# Editing a minibinder against an archaeal Sm domain-containing protein

The target was an Sm domain-containing protein from Archaea.

Target sequence: MSIRLYNTELQTLIDKIVKVYCDDDKYFVGQLKGVSEDSNLILVNVKNEKSKEFPKILLKSSFYNYVSVEEEPFPMQALAERISKIFSKGHVNYIPEQNVISILNGKIIVDENGVRGSGPSADRVKKIFEQFKMDLE

Starting binder: QRRYVSPELLERAIALLPEGARPRDYPAGEFAREEHGPSPEVIRAELALAQFLRYAVYRRVRRLRAEGLEGSEQVRELERALAELRRRLRELQ

Folding the sequences together gives this model.
Amino acid sequence: MSIRLYNTELQTLIDKIVKVYCDDDKYFVGQLKGVSEDSNLILVNVKNEKSKEFPKILLKSSFYNYVSVEEEPFPMQALAERISKIFSKGHVNYIPEQNVISILNGKIIVDENGVRGSGPSADRVKKIFEQFKMDLE
Amino acid sequence: QRRYVSPELLERAIALLPEGARPRDYPAGEFAREEHGPSPEVIRAELALAQFLRYAVYRRVRRLRAEGLEGSEQVRELERALAELRRRLRELQ
Repeated sequence: MSIRLYNTELQTLIDKIVKVYCDDDKYFVGQLKGVSEDSNLILVNVKNEKSKEFPKILLKSSFYNYVSVEEEPFPMQALAERISKIFSKGHVNYIPEQNVISILNGKIIVDENGVRGSGPSADRVKKIFEQFKMDLE
Repeated sequence: QRRYVSPELLERAIALLPEGARPRDYPAGEFAREEHGPSPEVIRAELALAQFLRYAVYRRVRRLRAEGLEGSEQVRELERALAELRRRLRELQ
């Protein structure tokens, strides 16, 4: 994996809750606020393995082994269940590997950021999506 | 061990959320006959509800912690429900 691709993936985690694993079972859990070109991290509202709290940690890339996302995935399967109520059987397909919903053989695609597609069916899906997000508030 | 999320866990998680976050599409306590187990449709709906609740409870905990309430009984109850939802969902996958 190229260094550019790795750093690009880290940048997609900005604002998410992450767990950063260090040596000797030490770790930090917090919100990722920054990633440098050298993969140094800025975390805020951090707790470590002993429940000690830090408002902010600046962590050099040499001090951690790997990073995992601790934020819960958007509940796309629950959304798919709601959408399925207004479409015929087999027309709404949840794709777990990408956490997306494909509707009408890909004419409408739903991910956590929104609905892609056009026409009356896409408009109905968008209304469901917006209400679903409001219910999660 | 059941092959689905218990109704008691779902009901407890719902009770911990504000009214606006309660899903109305799945009334608490409505199950297929217990002797034969729930239908595939009920199992799918309960799984979807559990995934919704896991996320909703997670966001509630996150918000309360940001407000400085991480030591409250409310947050502890939410964290317990979240842990149970996570465990049950892992067992069902």

All structures and changes in binding described here were computed, not measured.

## The target's E70 to E72 loop and its C-terminus

The first variant was I14R+Y58F+R80E, which the model said strengthened the interface. On the binder's second helix, F58 kept the tyrosine's contacts with target E71 and E72 and also reached target I17. Binder positions 14 and 80 had no lasting hold on the target before or after, and binder D25 lost its salt bridge to target K85. No single edit could take the credit, and all three went forward in the incumbent, the best design so far.

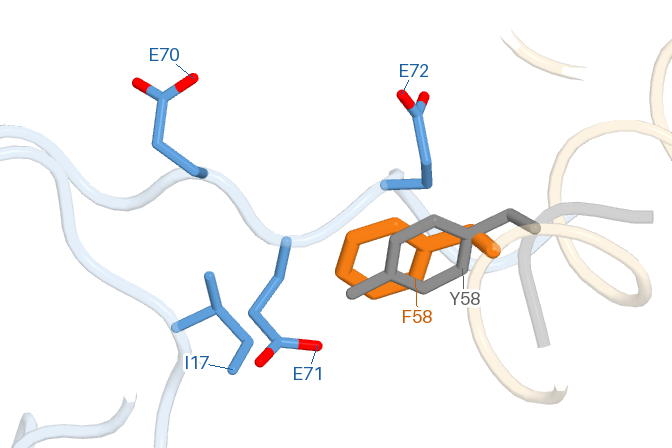
Y58F beside target I17, E70, E71 and E72, with the old side chain in gray, the new one in orange and target residues in blue. Each close-up shows one of several predicted models, with close polar atoms joined by dashes; a bond that most other predictions lack is treated as absent in the text.

Next came A21R+R62E+E70P, predicted to perform like the incumbent, which stayed in place. Binder R21 hydrogen-bonded to the backbone of target E137, and the proline removed a like-charge pairing with target E53. However, R62E gave up contact with target I17 and replaced a salt bridge to target E71 with two neighboring acids. Gains and losses may have cancelled.

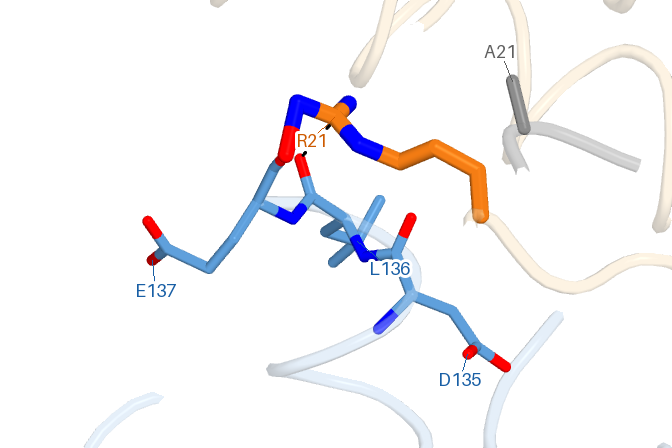
A21R with target D135, L136 and E137.

The F58Y variant, modelled with the target, seemed no different as a binder and was not kept. The restored tyrosine lay against target E70 to E72 and hydrogen-bonded to the backbone of target E70, but no longer met target I17. This tie suggested that Y58F alone did not explain the first variant's gain.

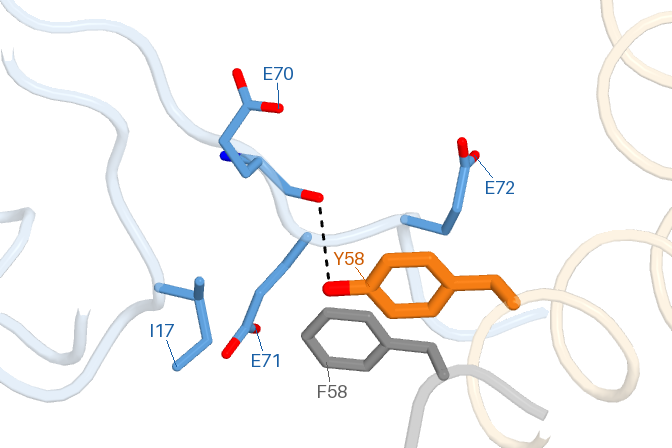
F58Y with target I17 and E70 to E72.

For R86N, on the binder's third helix, the model left the strength of the interface about unchanged. The arginine's salt bridge to target E72 gave way to hydrogen bonds with target K16 and E72, so a neutral polar group could apparently stand in. The incumbent retained R86.

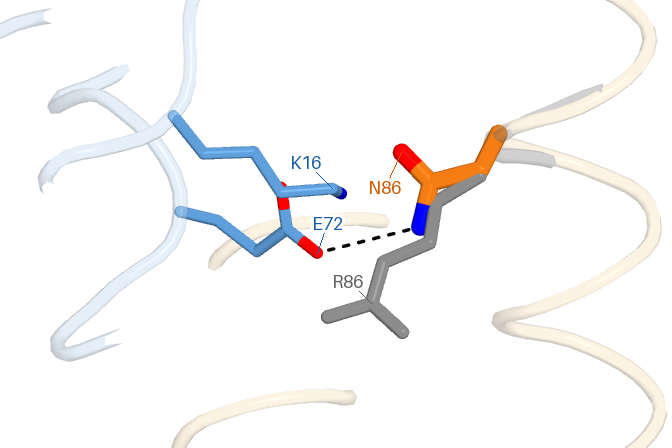
R86N with target K16 and E72, the old binder overlaid on the new pose.

R59V was also computed to match the incumbent and was set aside. In this comparison the arginine only grazed target E137, and the valine only grazed target L136, so there seemed little to lose or gain.

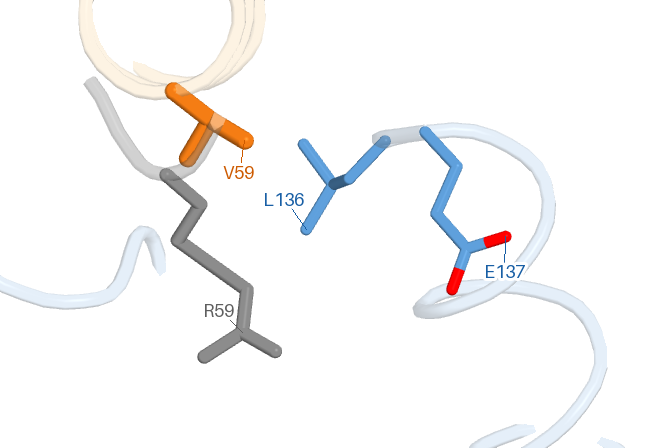
R59V with target L136 and E137.

## Around the target's P75 to A78 stretch

The Q51M variant appeared to be a stronger binder when modelled, and it became the incumbent. Methionine stayed against target Q77 but gave up the glutamine's hydrogen bond to it. Elsewhere, binder Y26 met target R82, and binder R59 formed a salt bridge with target E137. The benefit may have come partly from these adjustments, with the glutamine's bond worth little.

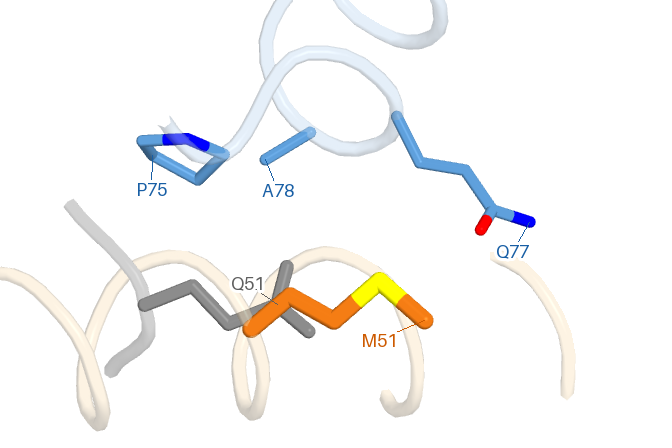
Q51M with target P75, Q77 and A78.

According to the model, A21S+R22S+F52W weakened the interface, so it was dropped. Tryptophan met the same target residues as the phenylalanine had: F132, D135 and L136. The serines offered almost no contact, and binder Y26 parted from target R82. The larger ring may have fitted less comfortably, but its effect could not be separated from the loop edits.

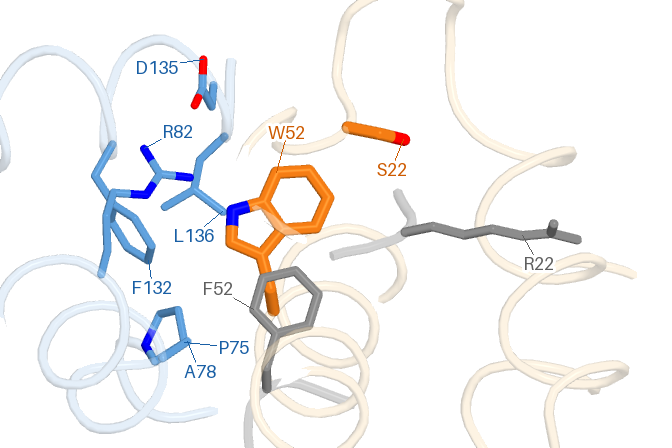
F52W and R22S with target P75, A78, R82, F132, D135 and L136.

M51Q+G68R underperformed the incumbent in the prediction and was discarded. Glutamine recovered its hydrogen bond to target Q77 without the methionine's close packing, while binder position 68 stayed clear of the target. This agreed with the earlier preference for methionine over glutamine, though G68R may have contributed.

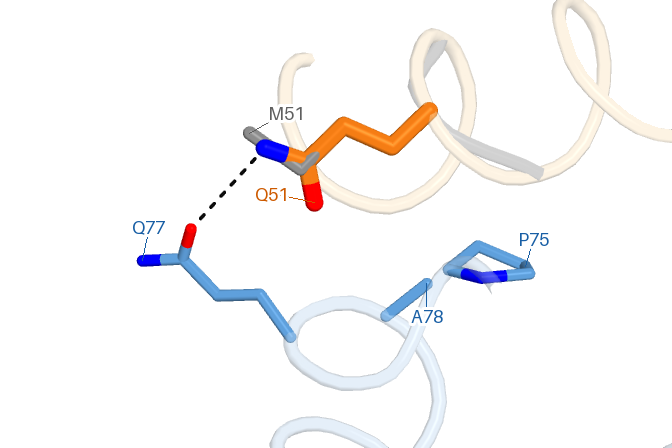
M51Q with target P75, Q77 and A78, the old binder overlaid on the new pose.

Modelled in the complex, R24I+F58H+E67A looked like a far weaker binder and went no further. R24I exchanged a salt bridge to target D135 for contact with target A78 and R82, both of which binder Y26 let go. Binder H58 still lay against target E71 and E72, and position 67 remained outside the interface. Either the changed loop contacts or the smaller, more polar ring could have been responsible.

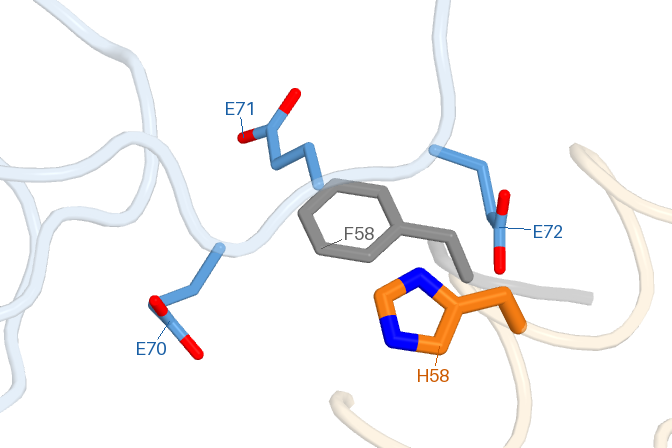
F58H with target E70, E71 and E72.

The model said E46M+M51D strengthened the interface, and both edits entered the incumbent. Binder position 46 made no sustained contact in either form. Where methionine had simply rested against target Q77, binder D51 nestled against target P75, Q77 and A78 and hydrogen-bonded to the backbone of the latter two.

Those residues sit at the start of a target helix, where exposed backbone NH groups and a partial positive charge suit a short carboxylate. Such helix capping was a plausible explanation, although M51D was never tried alone. Binder R54 also gained a hydrogen bond to the backbone of target P73, and binder L82 reached target E72, while binder Y26 lost its contacts.

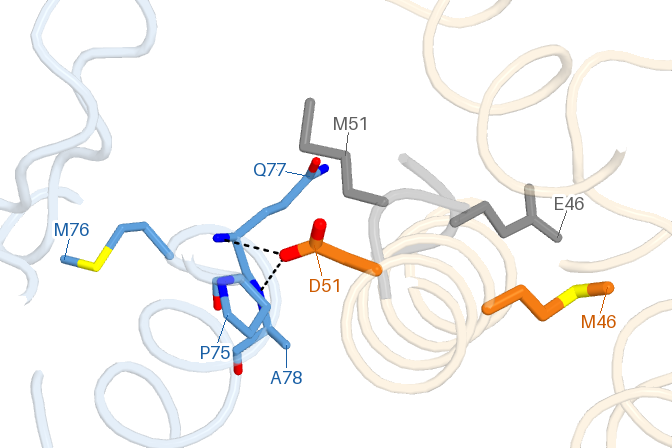
M51D and E46M with target P75, M76, Q77 and A78.

## Target E81 and the binder's third helix

R44W+A48Y was predicted to fall short of the incumbent and was rejected. Binder R44 had lain along target E81 and formed a salt bridge with it, whereas tryptophan found no stable partner. Binder Y48 touched target Q77 and E81, and binder D51 lost its packing against that glutamine. The missing charge pair, crowding near the aspartate, or both could have explained the decline.

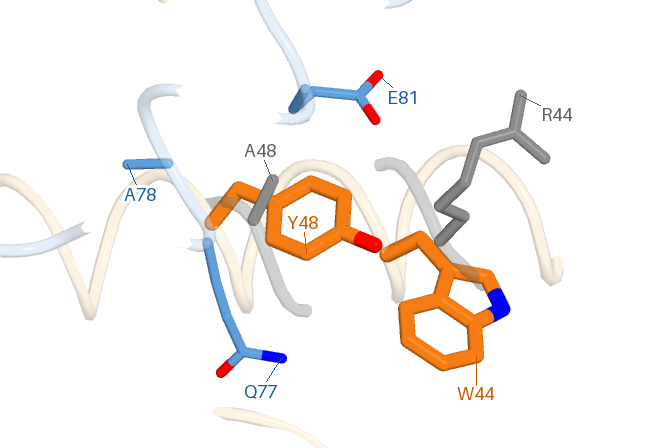
A48Y and R44W with target Q77, A78 and E81.

The E80R+E84Q variant seemed to bind no differently in the model, and the incumbent stood. Neither of these third-helix positions engaged the target before or after, which probably explained why the shift in charge mattered so little.

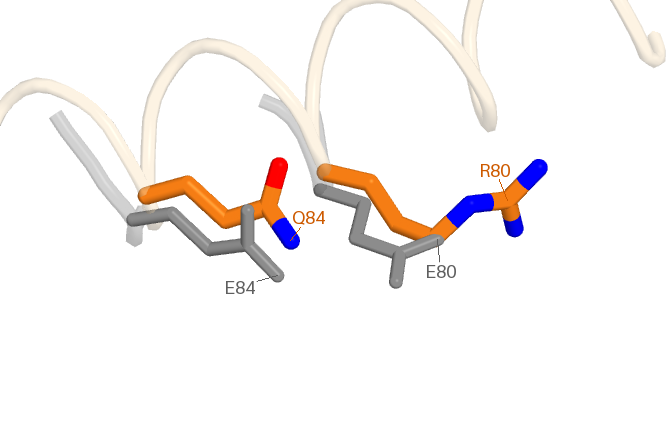
E80R and E84Q, with no target residue near enough to draw.

## The binder's second helix along target I17 and E71 to P75

F58Y was tried again on this newer incumbent, and the model said the interface held about as well. Both rings rested against target E71 and E72, suggesting again that the hydroxyl mattered little. Phenylalanine stayed.

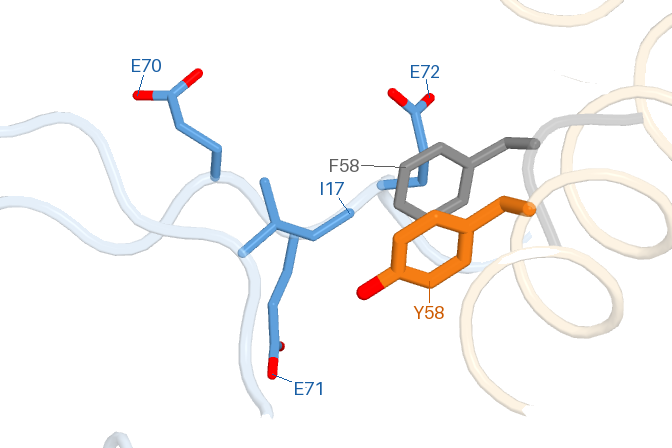
F58Y beside target I17, E70, E71 and E72.

R44Y+R62Y was computed to perform far below the incumbent and was abandoned. The tyrosines preserved contact with target E81 and I17 and hydrogen-bonded to the target backbone at E81 and N45. But the arginines' salt bridges to target E81 and E71 disappeared, and binder D51, F52 and L82 each lost some packing. New links from binder Y55 and R59 to target E71 apparently could not compensate. Positive charge probably mattered at one or both edited sites.

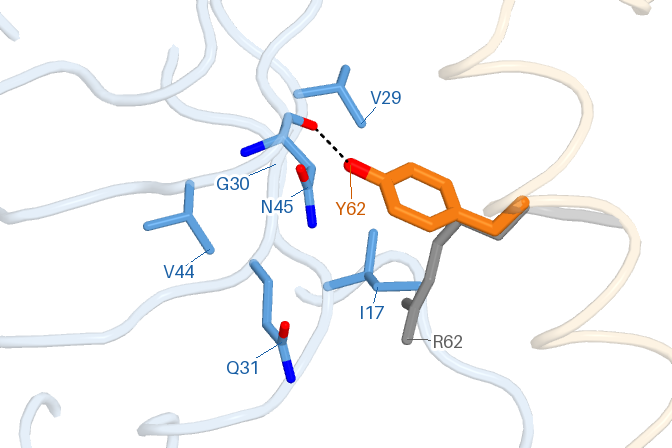
R62Y with target I17, Q31, V44, N45 and their neighbors, the old binder overlaid on the new pose.

The R59W variant emerged from modelling as a much weaker binder and was not kept. The arginine's salt bridge to target E137 was lost, and tryptophan settled against target I17 and E71, the partners of binder R62, which lost its own salt bridge. Since valine had been tolerated here in an earlier incumbent, intrusion by the bulky ring seemed a likelier cause than loss of charge alone.

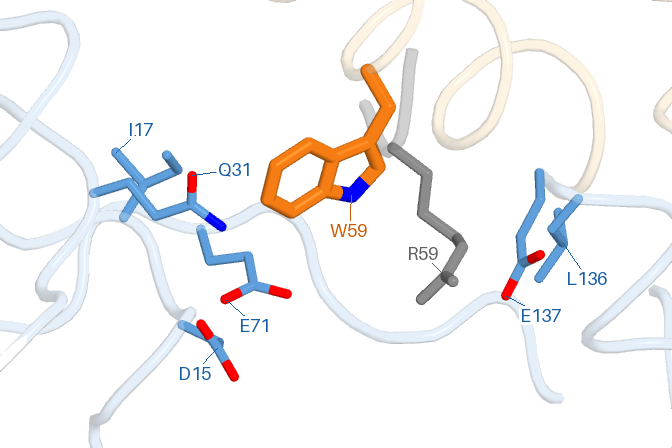
R59W with target D15, I17, Q31, E71, L136 and E137.

A45G+Y55I weakened the predicted interface and was also left behind. Binder Y55 had spanned target E72 to P75 and L136, while the shorter isoleucine missed target P73 and F74. Binder position 45 only brushed target E81 either way. Reduced coverage was a plausible cause, though glycine can also destabilize a helix.

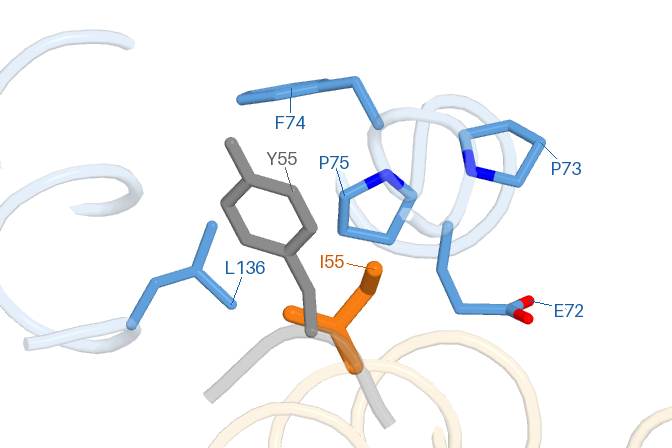
Y55I with target E72, P73, F74, P75 and L136.

## The whole interface

The best design was the incumbent established by E46M+M51D. Relative to the start, it carried I14R+E46M+Q51D+Y58F+R80E and was predicted to bind far better, with a confidently modelled interface.

Final binder: QRRYVSPELLERARALLPEGARPRDYPAGEFAREEHGPSPEVIRAMLALADFLRYAVFRRVRRLRAEGLEGSEQVRELEEALAELRRRLRELQ

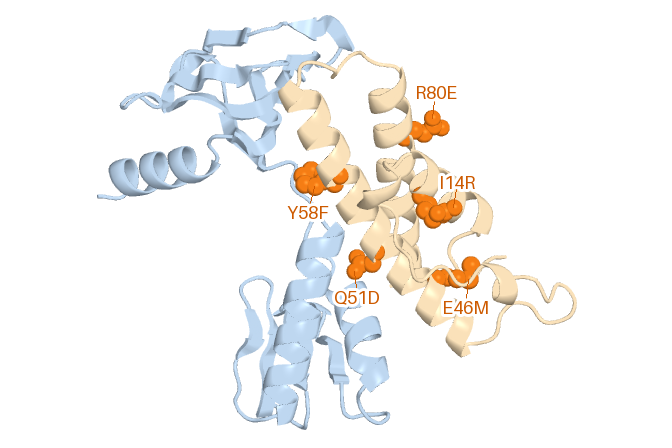
The final complex, with the target in pale blue, the binder in pale orange and side chains that differ from the start as orange spheres.

The predictions favored a binder whose second helix carried most of the interface. At binder position 51, they preferred aspartate facing the target backbone at Q77 and A78, although it arrived with E46M; methionine came next, then glutamine. Aromatic rings covered the middle: binder F52 against target F132, D135 and L136, binder Y55 across target E72 to P75, and either phenylalanine or tyrosine at binder position 58.

Around those rings, the predictions favored arginines facing the target's glutamates: binder R44 with E81, R54 with E72 and R62 with E71. Binder R59 and R86 also made salt bridges, but these positions tolerated valine and asparagine, respectively.

The clearest thing to avoid was tryptophan at binder position 59. With less certainty, because the edits came in groups, the predictions also disfavored aromatic replacements for binder R44, A48 and R62, isoleucine at 24 or 55, tryptophan at 52 and histidine at 58.